Q: What is the target, and where does the binder sit on it?

A: It is a bacterial lipoyl-binding domain-containing protein, possibly just one domain of it. The binder, a nanobody, is modelled along an exposed strand and against a neighbouring loop.

Q: The target sequence is: MKMSIKMPRVGDTVDEVYLIMWKVAVGDVISVGSMIMEVETDKATVEVPSPVAGTVMELLYREGDEIKTGTAIVICESN

The starting nanobody is: QVQLVESGGGSVQAGGSLRLSCAASGSTISTYSMGWFRQAPGKEREGVAALFLKDGLIYYADSVKGRFTVSLDNAKNTVYLQMNSLKPEDTALYYCAASTNLDVRGLDPDEFDYWGQGTQVTVSA

In silico complex, binder last:
Amino acid sequence: MKMSIKMPRVGDTVDEVYLIMWKVAVGDVISVGSMIMEVETDKATVEVPSPVAGTVMELLYREGDEIKTGTAIVICESN
Amino acid sequence: QVQLVESGGGSVQAGGSLRLSCAASGSTISTYSMGWFRQAPGKEREGVAALFLKDGLIYYADSVKGRFTVSLDNAKNTVYLQMNSLKPEDTALYYCAASTNLDVRGLDPDEFDYWGQGTQVTVSA
């Protein structure tokens, strides 16, 4: 079963962030709460956890990309 | 009402490490967003790191990114701040704080309702 993880809102007025680094790779097994990426806003660095458990199938952005709130960022597959 | 007590402060040389603890009583910390703040002499209190319960997001001030880590131990009703690669600029009184507003995001001290009395961290060159 494939699931998409979407970029959460990291601030009331923050519509987009910059991807600093992935903390996971394709093929990694993750749990709810596993840190999957680190993003940068104007004022803070934010670590983003996975809301789901599964195996990472795709990373939909590259480091340095701008990510808009609500867009898909990771495709996972659960058993 | 939650009560917060910080511990683990002290004096350390630059490059050293400390782990701060914030023990909570009166309420379970899993019902709050938790933050660490600091205030150096002559400066305003600033946010250092925060864990927001609703989404599990963890925020770090850019000045501590990569050096500090916040974590939570629900069994001990305690939040921690692991401070590595300490610099003299990290010298401050460190406060633990809790917010009942689960929709708050960021490191704004005005959004936090409950505060500890603080623990001093001094980093010498």

What holds them together?

A: All structures and outcomes here are computed predictions about the interface, not measurements. Numbering runs sequentially along each chain, without an antibody scheme.

The binder's Ile58 and Tyr60 make backbone-to-backbone hydrogen bonds with target Glu47 and Thr45, respectively. Binder Leu57, Tyr59 and Arg105 gather around Val10 in the target loop. From the framework, Asp62 hydrogen-bonds to target Thr45, and Lys65 forms a salt bridge with target Glu38.

Q: The first design is Gly56→Ser + Tyr59→Ala + Leu107→Glu. In CDR2, Gly56 grazes target Met35, Glu47 and Pro49, while Tyr59 rests against Val10 and Val46 and hydrogen-bonds to the Val10 backbone. Leu107, in CDR3, brushes target Ala44. Is this a better binder?

A: No, it is predicted to be far poorer, with no reliable bound arrangement. Alanine removes both the tyrosine's ring and its hydroxyl, a plausible cause, though the three edits cannot be separated.

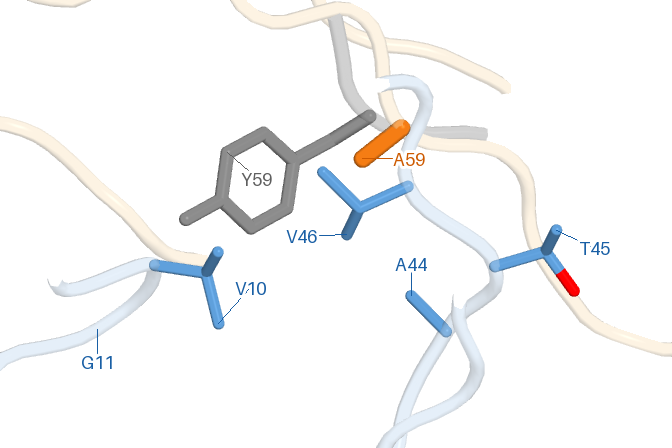
Tyr59→Ala near target Val10 and Val46, with the old side chain gray, the new one orange and target residues blue. Dashes in these pictures mark polar contacts in a single prediction; only those that persist from model to model count as bonds in the text.

Q: Take Ile58→Met + Tyr59→Phe + Asp103→Pro. Ile58, in CDR2, leans on target Met35 as well as bonding to Glu47. Tyr59 holds target Val10 and Val46, and Asp103 in CDR3 has no steady contact. Does this favour binding?

A: It strongly disfavours predicted binding, and no dependable pose emerges. Phenylalanine lacks the hydroxyl for bonding to the target loop, which may matter, but the other edits could also contribute.

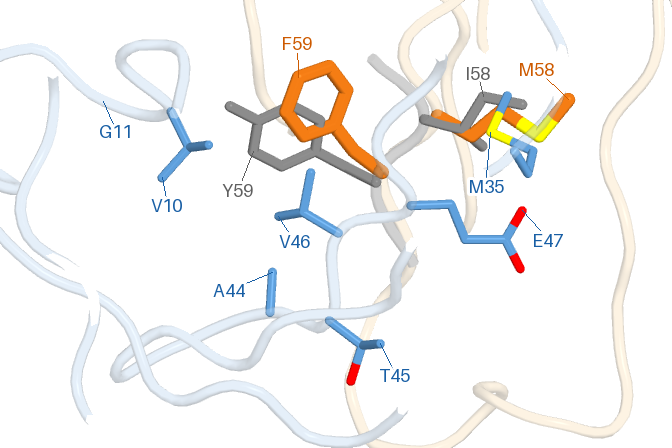
Tyr59→Phe and Ile58→Met beside target Val10, Met35, Val46 and Glu47.

Q: Does Leu107→Val alone, at that light contact with target Ala44, raise, lower or preserve binding?

A: It sharply lowers predicted binding, leaving the nanobody's placement uncertain. So faint a contact does not explain this; perhaps leucine supports the shape of CDR3.

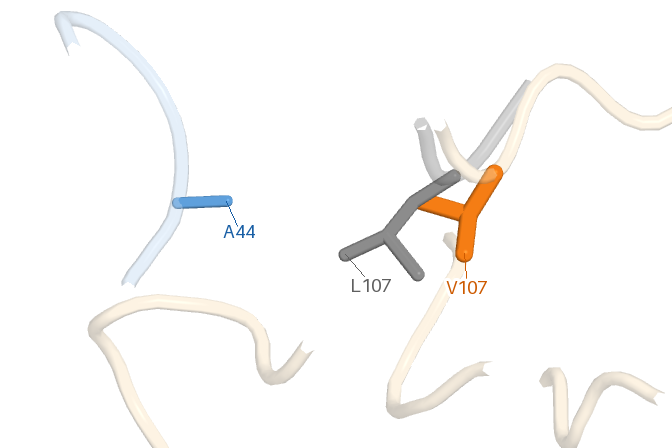
Leu107→Val next to target Ala44.

Q: What is the expected effect of Ile58→Pro, where the binder meets target Met35 and pairs with the Glu47 backbone?

A: It is expected to diminish binding greatly, and no convincing complex forms. Proline has no amide hydrogen and restricts the backbone, so it probably disrupts pairing with the target strand.

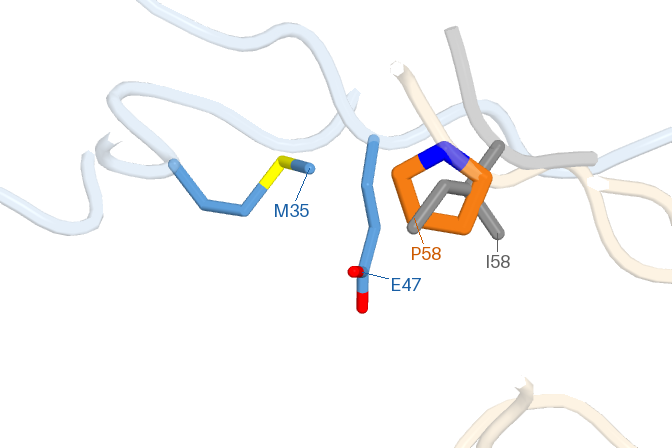
Ile58→Pro beside target Met35 and Glu47.

Q: Ile58→Gln + Arg105→Leu + Leu107→Trp changes residues touching target Met35, Val10 and Ala44, respectively, the last two from CDR3. Is the interaction likely to be reinforced?

A: No, it is likely to be badly undermined. Without a trustworthy pose, the cause stays open: polar glutamine may suit target Met35 poorly, or tryptophan may crowd CDR3.

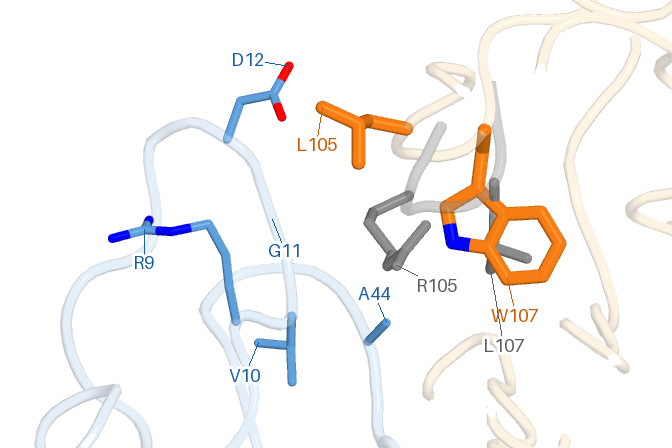
Arg105→Leu and Leu107→Trp with target Arg9 to Asp12 and Ala44.

Q: Tyr59→Asn changes only the residue that covers target Val10 and Val46 and bonds to the loop backbone. Is that a better binder?

A: No, a far poorer one is predicted, with no settled position on the target. Asparagine can hydrogen-bond, but is probably too short and polar to replace tyrosine's reach and packing.

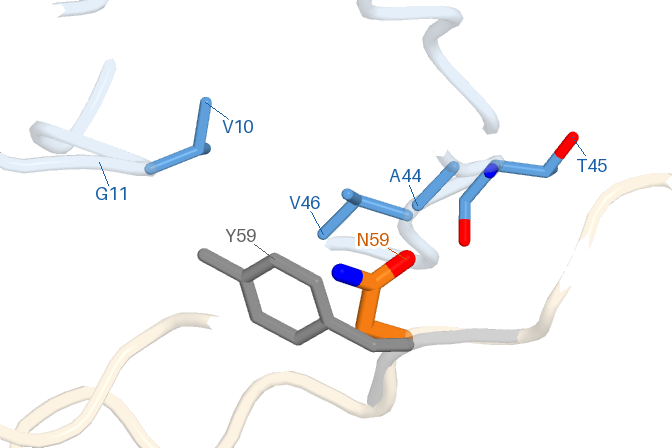
Tyr59→Asn near target Val10, Gly11 and Val46.

Q: Consider Asp55→Glu + Leu57→Pro + Arg105→Ile. In CDR2, Asp55 skims target Pro8, Arg9 and Pro49, and Leu57 nestles against Val10, Val46 and Val48. Arg105 also meets target Val10. Is binding favoured?

A: It is heavily disfavoured in the prediction, which finds no reliable fit. Proline may strip away hydrophobic packing and distort the backbone beside the paired strand, though its effect is not isolated.

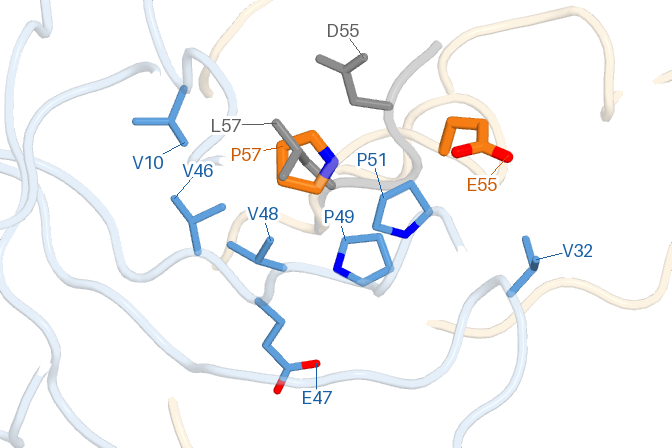
Leu57→Pro and Asp55→Glu with target Val10, Val46, Val48 and Pro49.

Q: Does Leu57→Phe, against those same three target valines, raise or lower binding?

A: It raises predicted binding, and this design replaces the start as the incumbent, the best so far. The ring lies against target Pro8, Val48 and Pro49, while binder Tyr59 and Arg105 lose their packing against target Val10. A broad aromatic face plausibly suits the two prolines well enough to outweigh that loss.

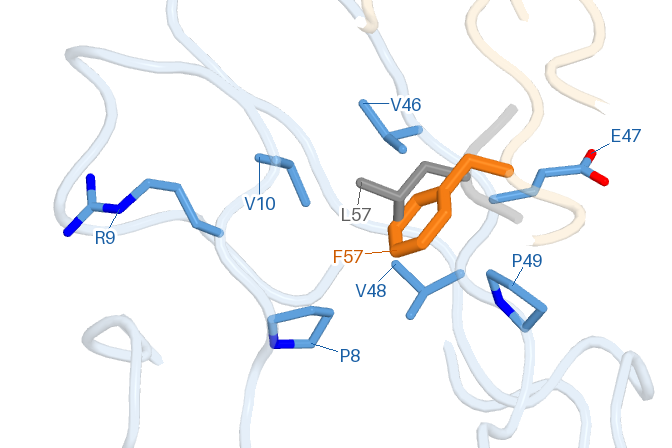
Leu57→Phe among target Pro8, Val10, Val48 and Pro49.

Q: On that incumbent, Asp55 only grazes target Pro49. What is expected from Asp55→Glu?

A: It is expected to diminish binding. Glutamate keeps the charge and the same marginal contact, so the contacts offer no explanation.

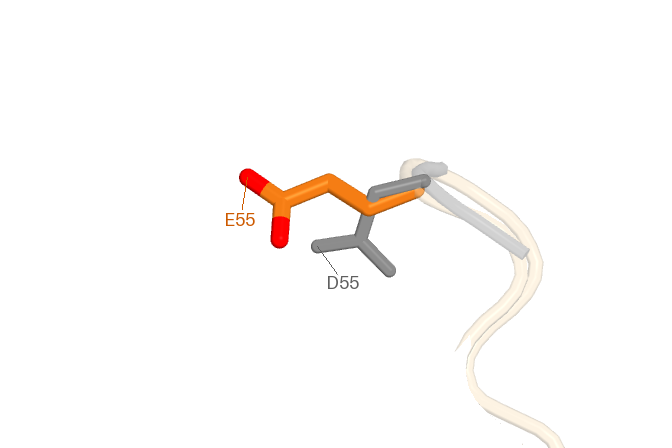
A close-up of Asp55→Glu on the binder.

Q: In Lys54→Ala + Asp55→Glu + Arg105→His, CDR2's Lys54 has no steady partner, while Asp55 and Arg105 just reach target Pro49 and Arg9. Is the interaction likely to be reinforced?

A: No, it is likely to be severely undermined, and the bound arrangement becomes uncertain. Glu55 is unfavourable alone, and losing Lys54 might disturb CDR2, but neither is established as the cause.

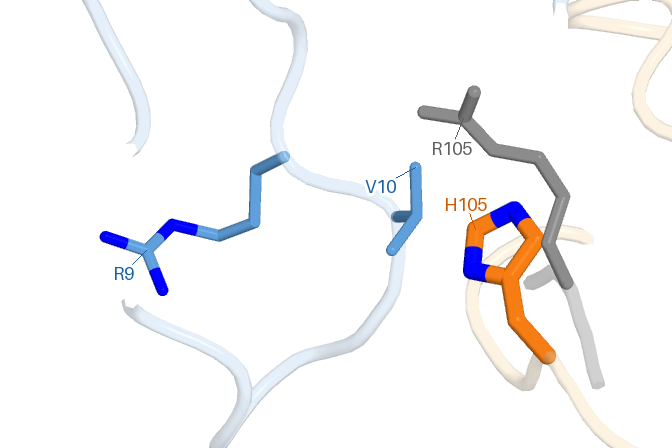
Arg105→His near target Arg9 and Val10.

Q: Phe52→Asn + Asp55→Glu + Arg105→His repeats two of those edits and changes CDR2's Phe52, which has no steady target contact. Is this a better binder than the incumbent?

A: Yes, it is predicted to be far better, and all three edits carry forward. His105 settles against target Val10 and Gly11 and hydrogen-bonds to Asp12. Binder Phe57 adds packing with target Arg9 and Val46, and binder Tyr59 regains Val10.

The closer grip on the loop probably helps, yet the previous design has histidine too. The difference lies in gaining Asn52 and keeping Lys54. Neither steadily touches the target, so the effect may run through the binder's own shape.

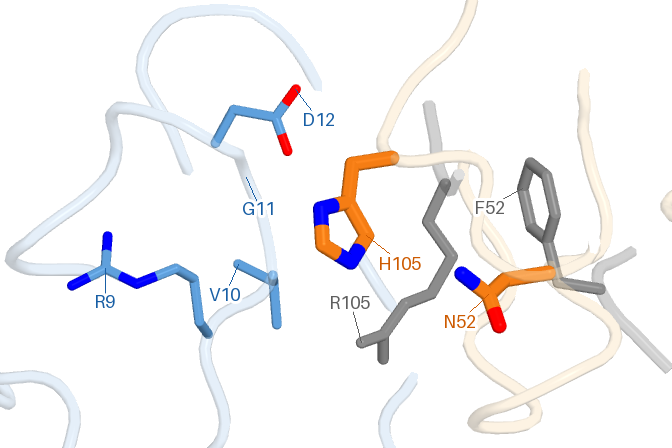
Arg105→His and Phe52→Asn with target Val10, Gly11 and Asp12.

Q: Next is Thr31→Asp + Leu53→Thr + His105→Leu. Thr31 in CDR1 and Leu53 in CDR2 lack steady contacts, whereas His105 engages target Val10, Gly11 and Asp12. Does this favour binding?

A: It favours predicted binding and becomes the incumbent. Leu105 keeps the packing with target Val10 and Gly11 without the Asp12 bond, and binder Phe57 gives up packing with target Arg9. Asp31 and Thr53 make no steady contact. Nonpolar cover of the loop apparently suffices, though no single edit can take the credit.

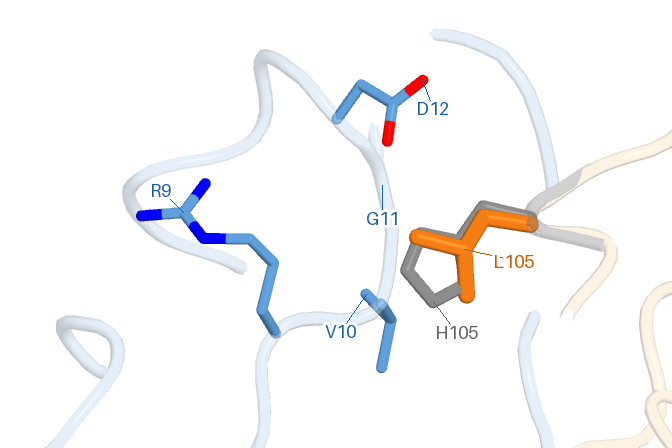
His105→Leu beside target Val10, Gly11 and Asp12.

Q: Does Leu105→Ile, at that contact with target Val10 and Gly11, raise, lower or preserve binding?

A: It lowers predicted binding greatly. Ile105 retains only Gly11, and binder Tyr59 also loses its packing with target Val10, although Phe57 recovers target Arg9. Isoleucine branches closer to the backbone than leucine, which probably spoils the fit around Val10 despite their equal size.

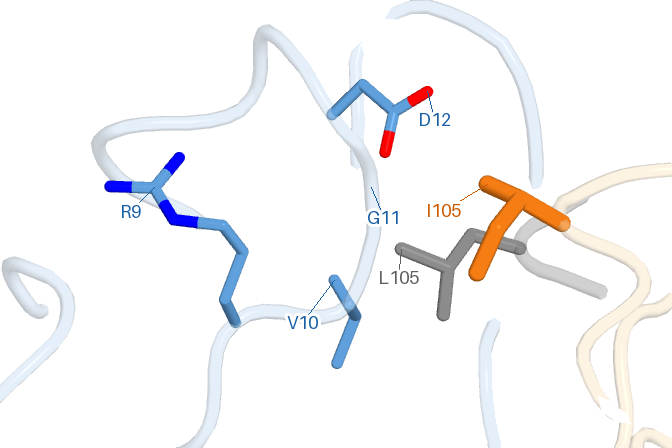
Leu105→Ile beside target Val10 and Gly11.

Q: What is expected from Asn52→Leu + Phe57→Leu + Leu105→Val? Asn52 has no steady contact, Phe57 now spans target Pro8, Val10, Val46, Val48 and Pro49, and Leu105 covers target Val10 and Gly11.

A: Binding is expected to fall steeply, with no credible docked structure. Shrinking two packing side chains at once is a likely reason, and losing Asn52 may add to it.

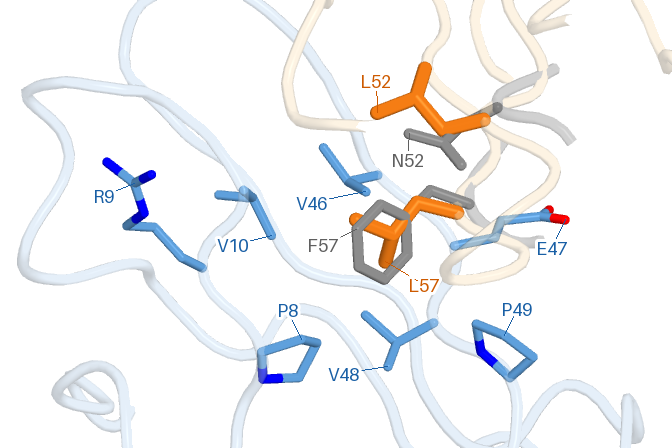
Phe57→Leu and Asn52→Leu with target Pro8, Val10, Val48 and Pro49.

Q: Is Ile58→Val, beside target Met35 and Glu47, likely to reinforce the interaction?

A: No, it likely leaves it about as is, so the incumbent stays. Valine loses the Met35 packing but keeps the backbone bond to Glu47. Together with the proline design, this suggests that strand pairing matters more here than touching Met35.

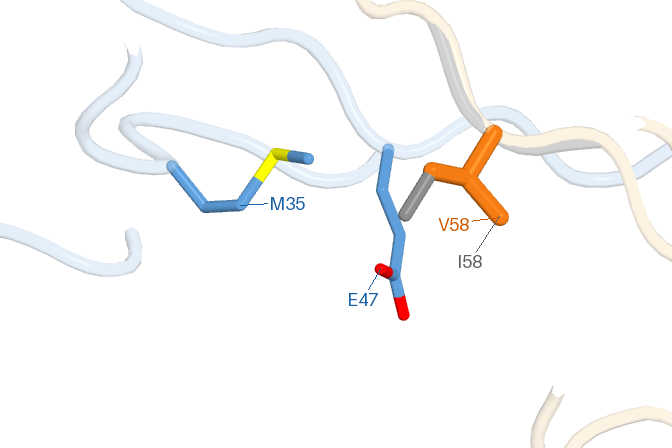
Ile58→Val next to target Met35 and Glu47.

Q: Glu55→Tyr + Phe57→Leu + Leu105→Lys alters a glancing contact with target Pro49, the ring over the target's valines and prolines, and the cover on Val10 and Gly11. Is it a better binder?

A: No, it is predicted to be poorer. Tyr55 still only skims target Pro49, and Lys105 lies along target Arg9, Val10 and Gly11. Leu57 keeps the three valines but loses both prolines, a plausible cost. Lysine's positive charge near Arg9 may also be unhelpful.

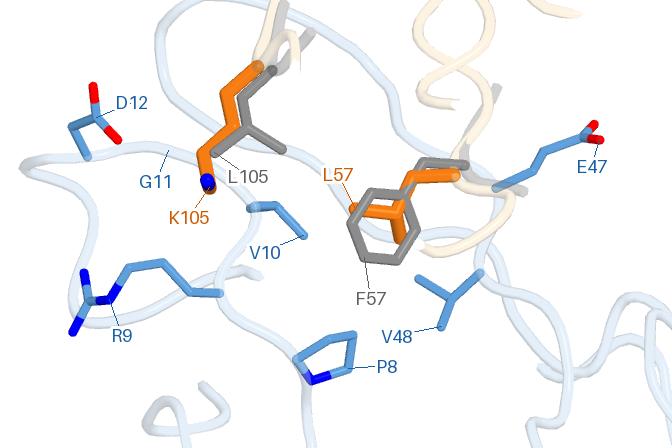
Phe57→Leu and Leu105→Lys with target Pro8, Arg9, Val10 and Val48.

Q: Ile58→Asp + Tyr59→His + Leu105→Ile replaces the binder's contacts with target Met35 and Glu47, Val10 and Val46, and Val10 and Gly11, respectively. Does it favour binding?

A: It strongly disfavours predicted binding, and the nanobody cannot be placed with confidence. Ile105 is already very costly alone. Aspartate may also repel target Glu47, and histidine may fall short of the loop backbone.

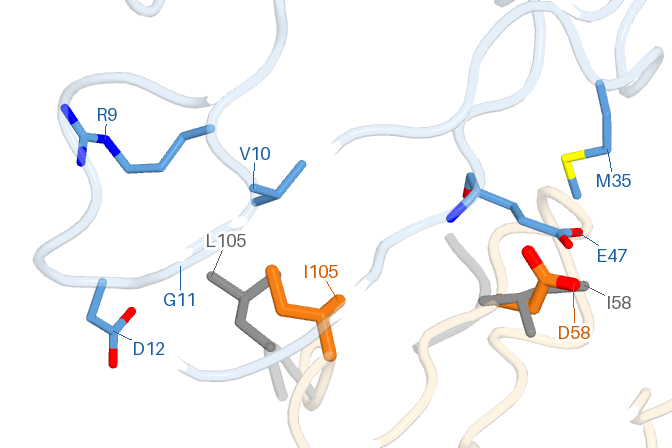
Leu105→Ile and Ile58→Asp with target Val10, Gly11, Met35 and Glu47.

Q: In Gly56→Ala + Phe57→Leu + Tyr59→Phe, Gly56 brushes target Met35, Glu47 and Pro49, Phe57 covers the valines and prolines, and Tyr59 bonds to target Val10. Does this raise or lower binding?

A: It lowers predicted binding by a wide margin. Ala56 keeps the light contacts, but Leu57 again misses both prolines. Phe59 sits against target Val10, Ala44 and Val46 without the hydrogen bond. Those losses probably outweigh a new salt bridge from binder Lys65 to target Glu38 and added packing of Leu105 with target Arg9.

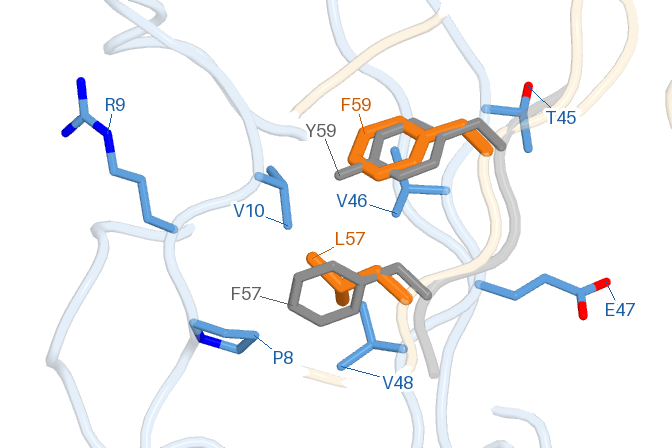
Phe57→Leu and Tyr59→Phe near target Pro8, Val10, Val46 and Val48.

Q: Which design is best overall?

A: The incumbent carrying Thr31→Asp + Phe52→Asn + Leu53→Thr + Asp55→Glu + Leu57→Phe + Arg105→Leu. It is predicted to bind far better than the start, with a confidently modelled interface.

Its sequence is: QVQLVESGGGSVQAGGSLRLSCAASGSTISDYSMGWFRQAPGKEREGVAALNTKEGFIYYADSVKGRFTVSLDNAKNTVYLQMNSLKPEDTALYYCAASTNLDVLGLDPDEFDYWGQGTQVTVSA

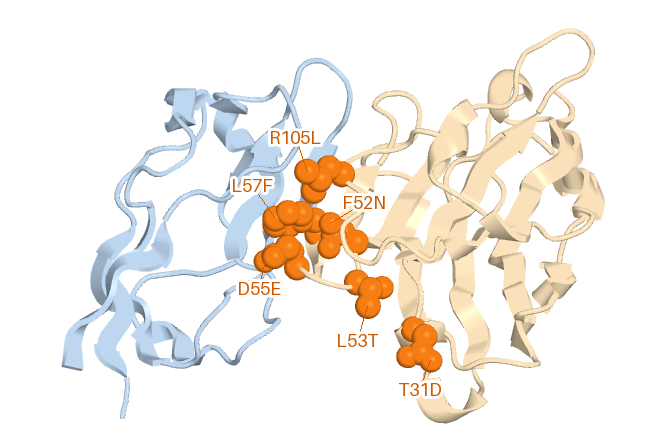
The whole final complex, with the target pale blue, the binder pale orange and side chains that differ from the start as orange spheres.

Q: What does this target want from a binder?

A: The predictions favour backbone pairing with its strand and well-shaped hydrophobic cover around its Val10. Binder positions 58 and 60 supply the pairing, with isoleucine or valine serving at 58. Framework Asp62 and Lys65, never edited, add a hydrogen bond to target Thr45 and a salt bridge, now to Glu40.

On the binder, the predictions prefer phenylalanine at 57 to reach the target's prolines, tyrosine at 59 to pack and hydrogen-bond together, and leucine at 105 to cover target Val10 and Gly11, with histidine workable in one setting.

They argue against proline at 58, smaller or hydroxyl-free replacements at 59, isoleucine at 105 and valine at 107. The edits at 31, 52, 53 and 55 are supported only in combination, and Glu55 alone weakens predicted binding.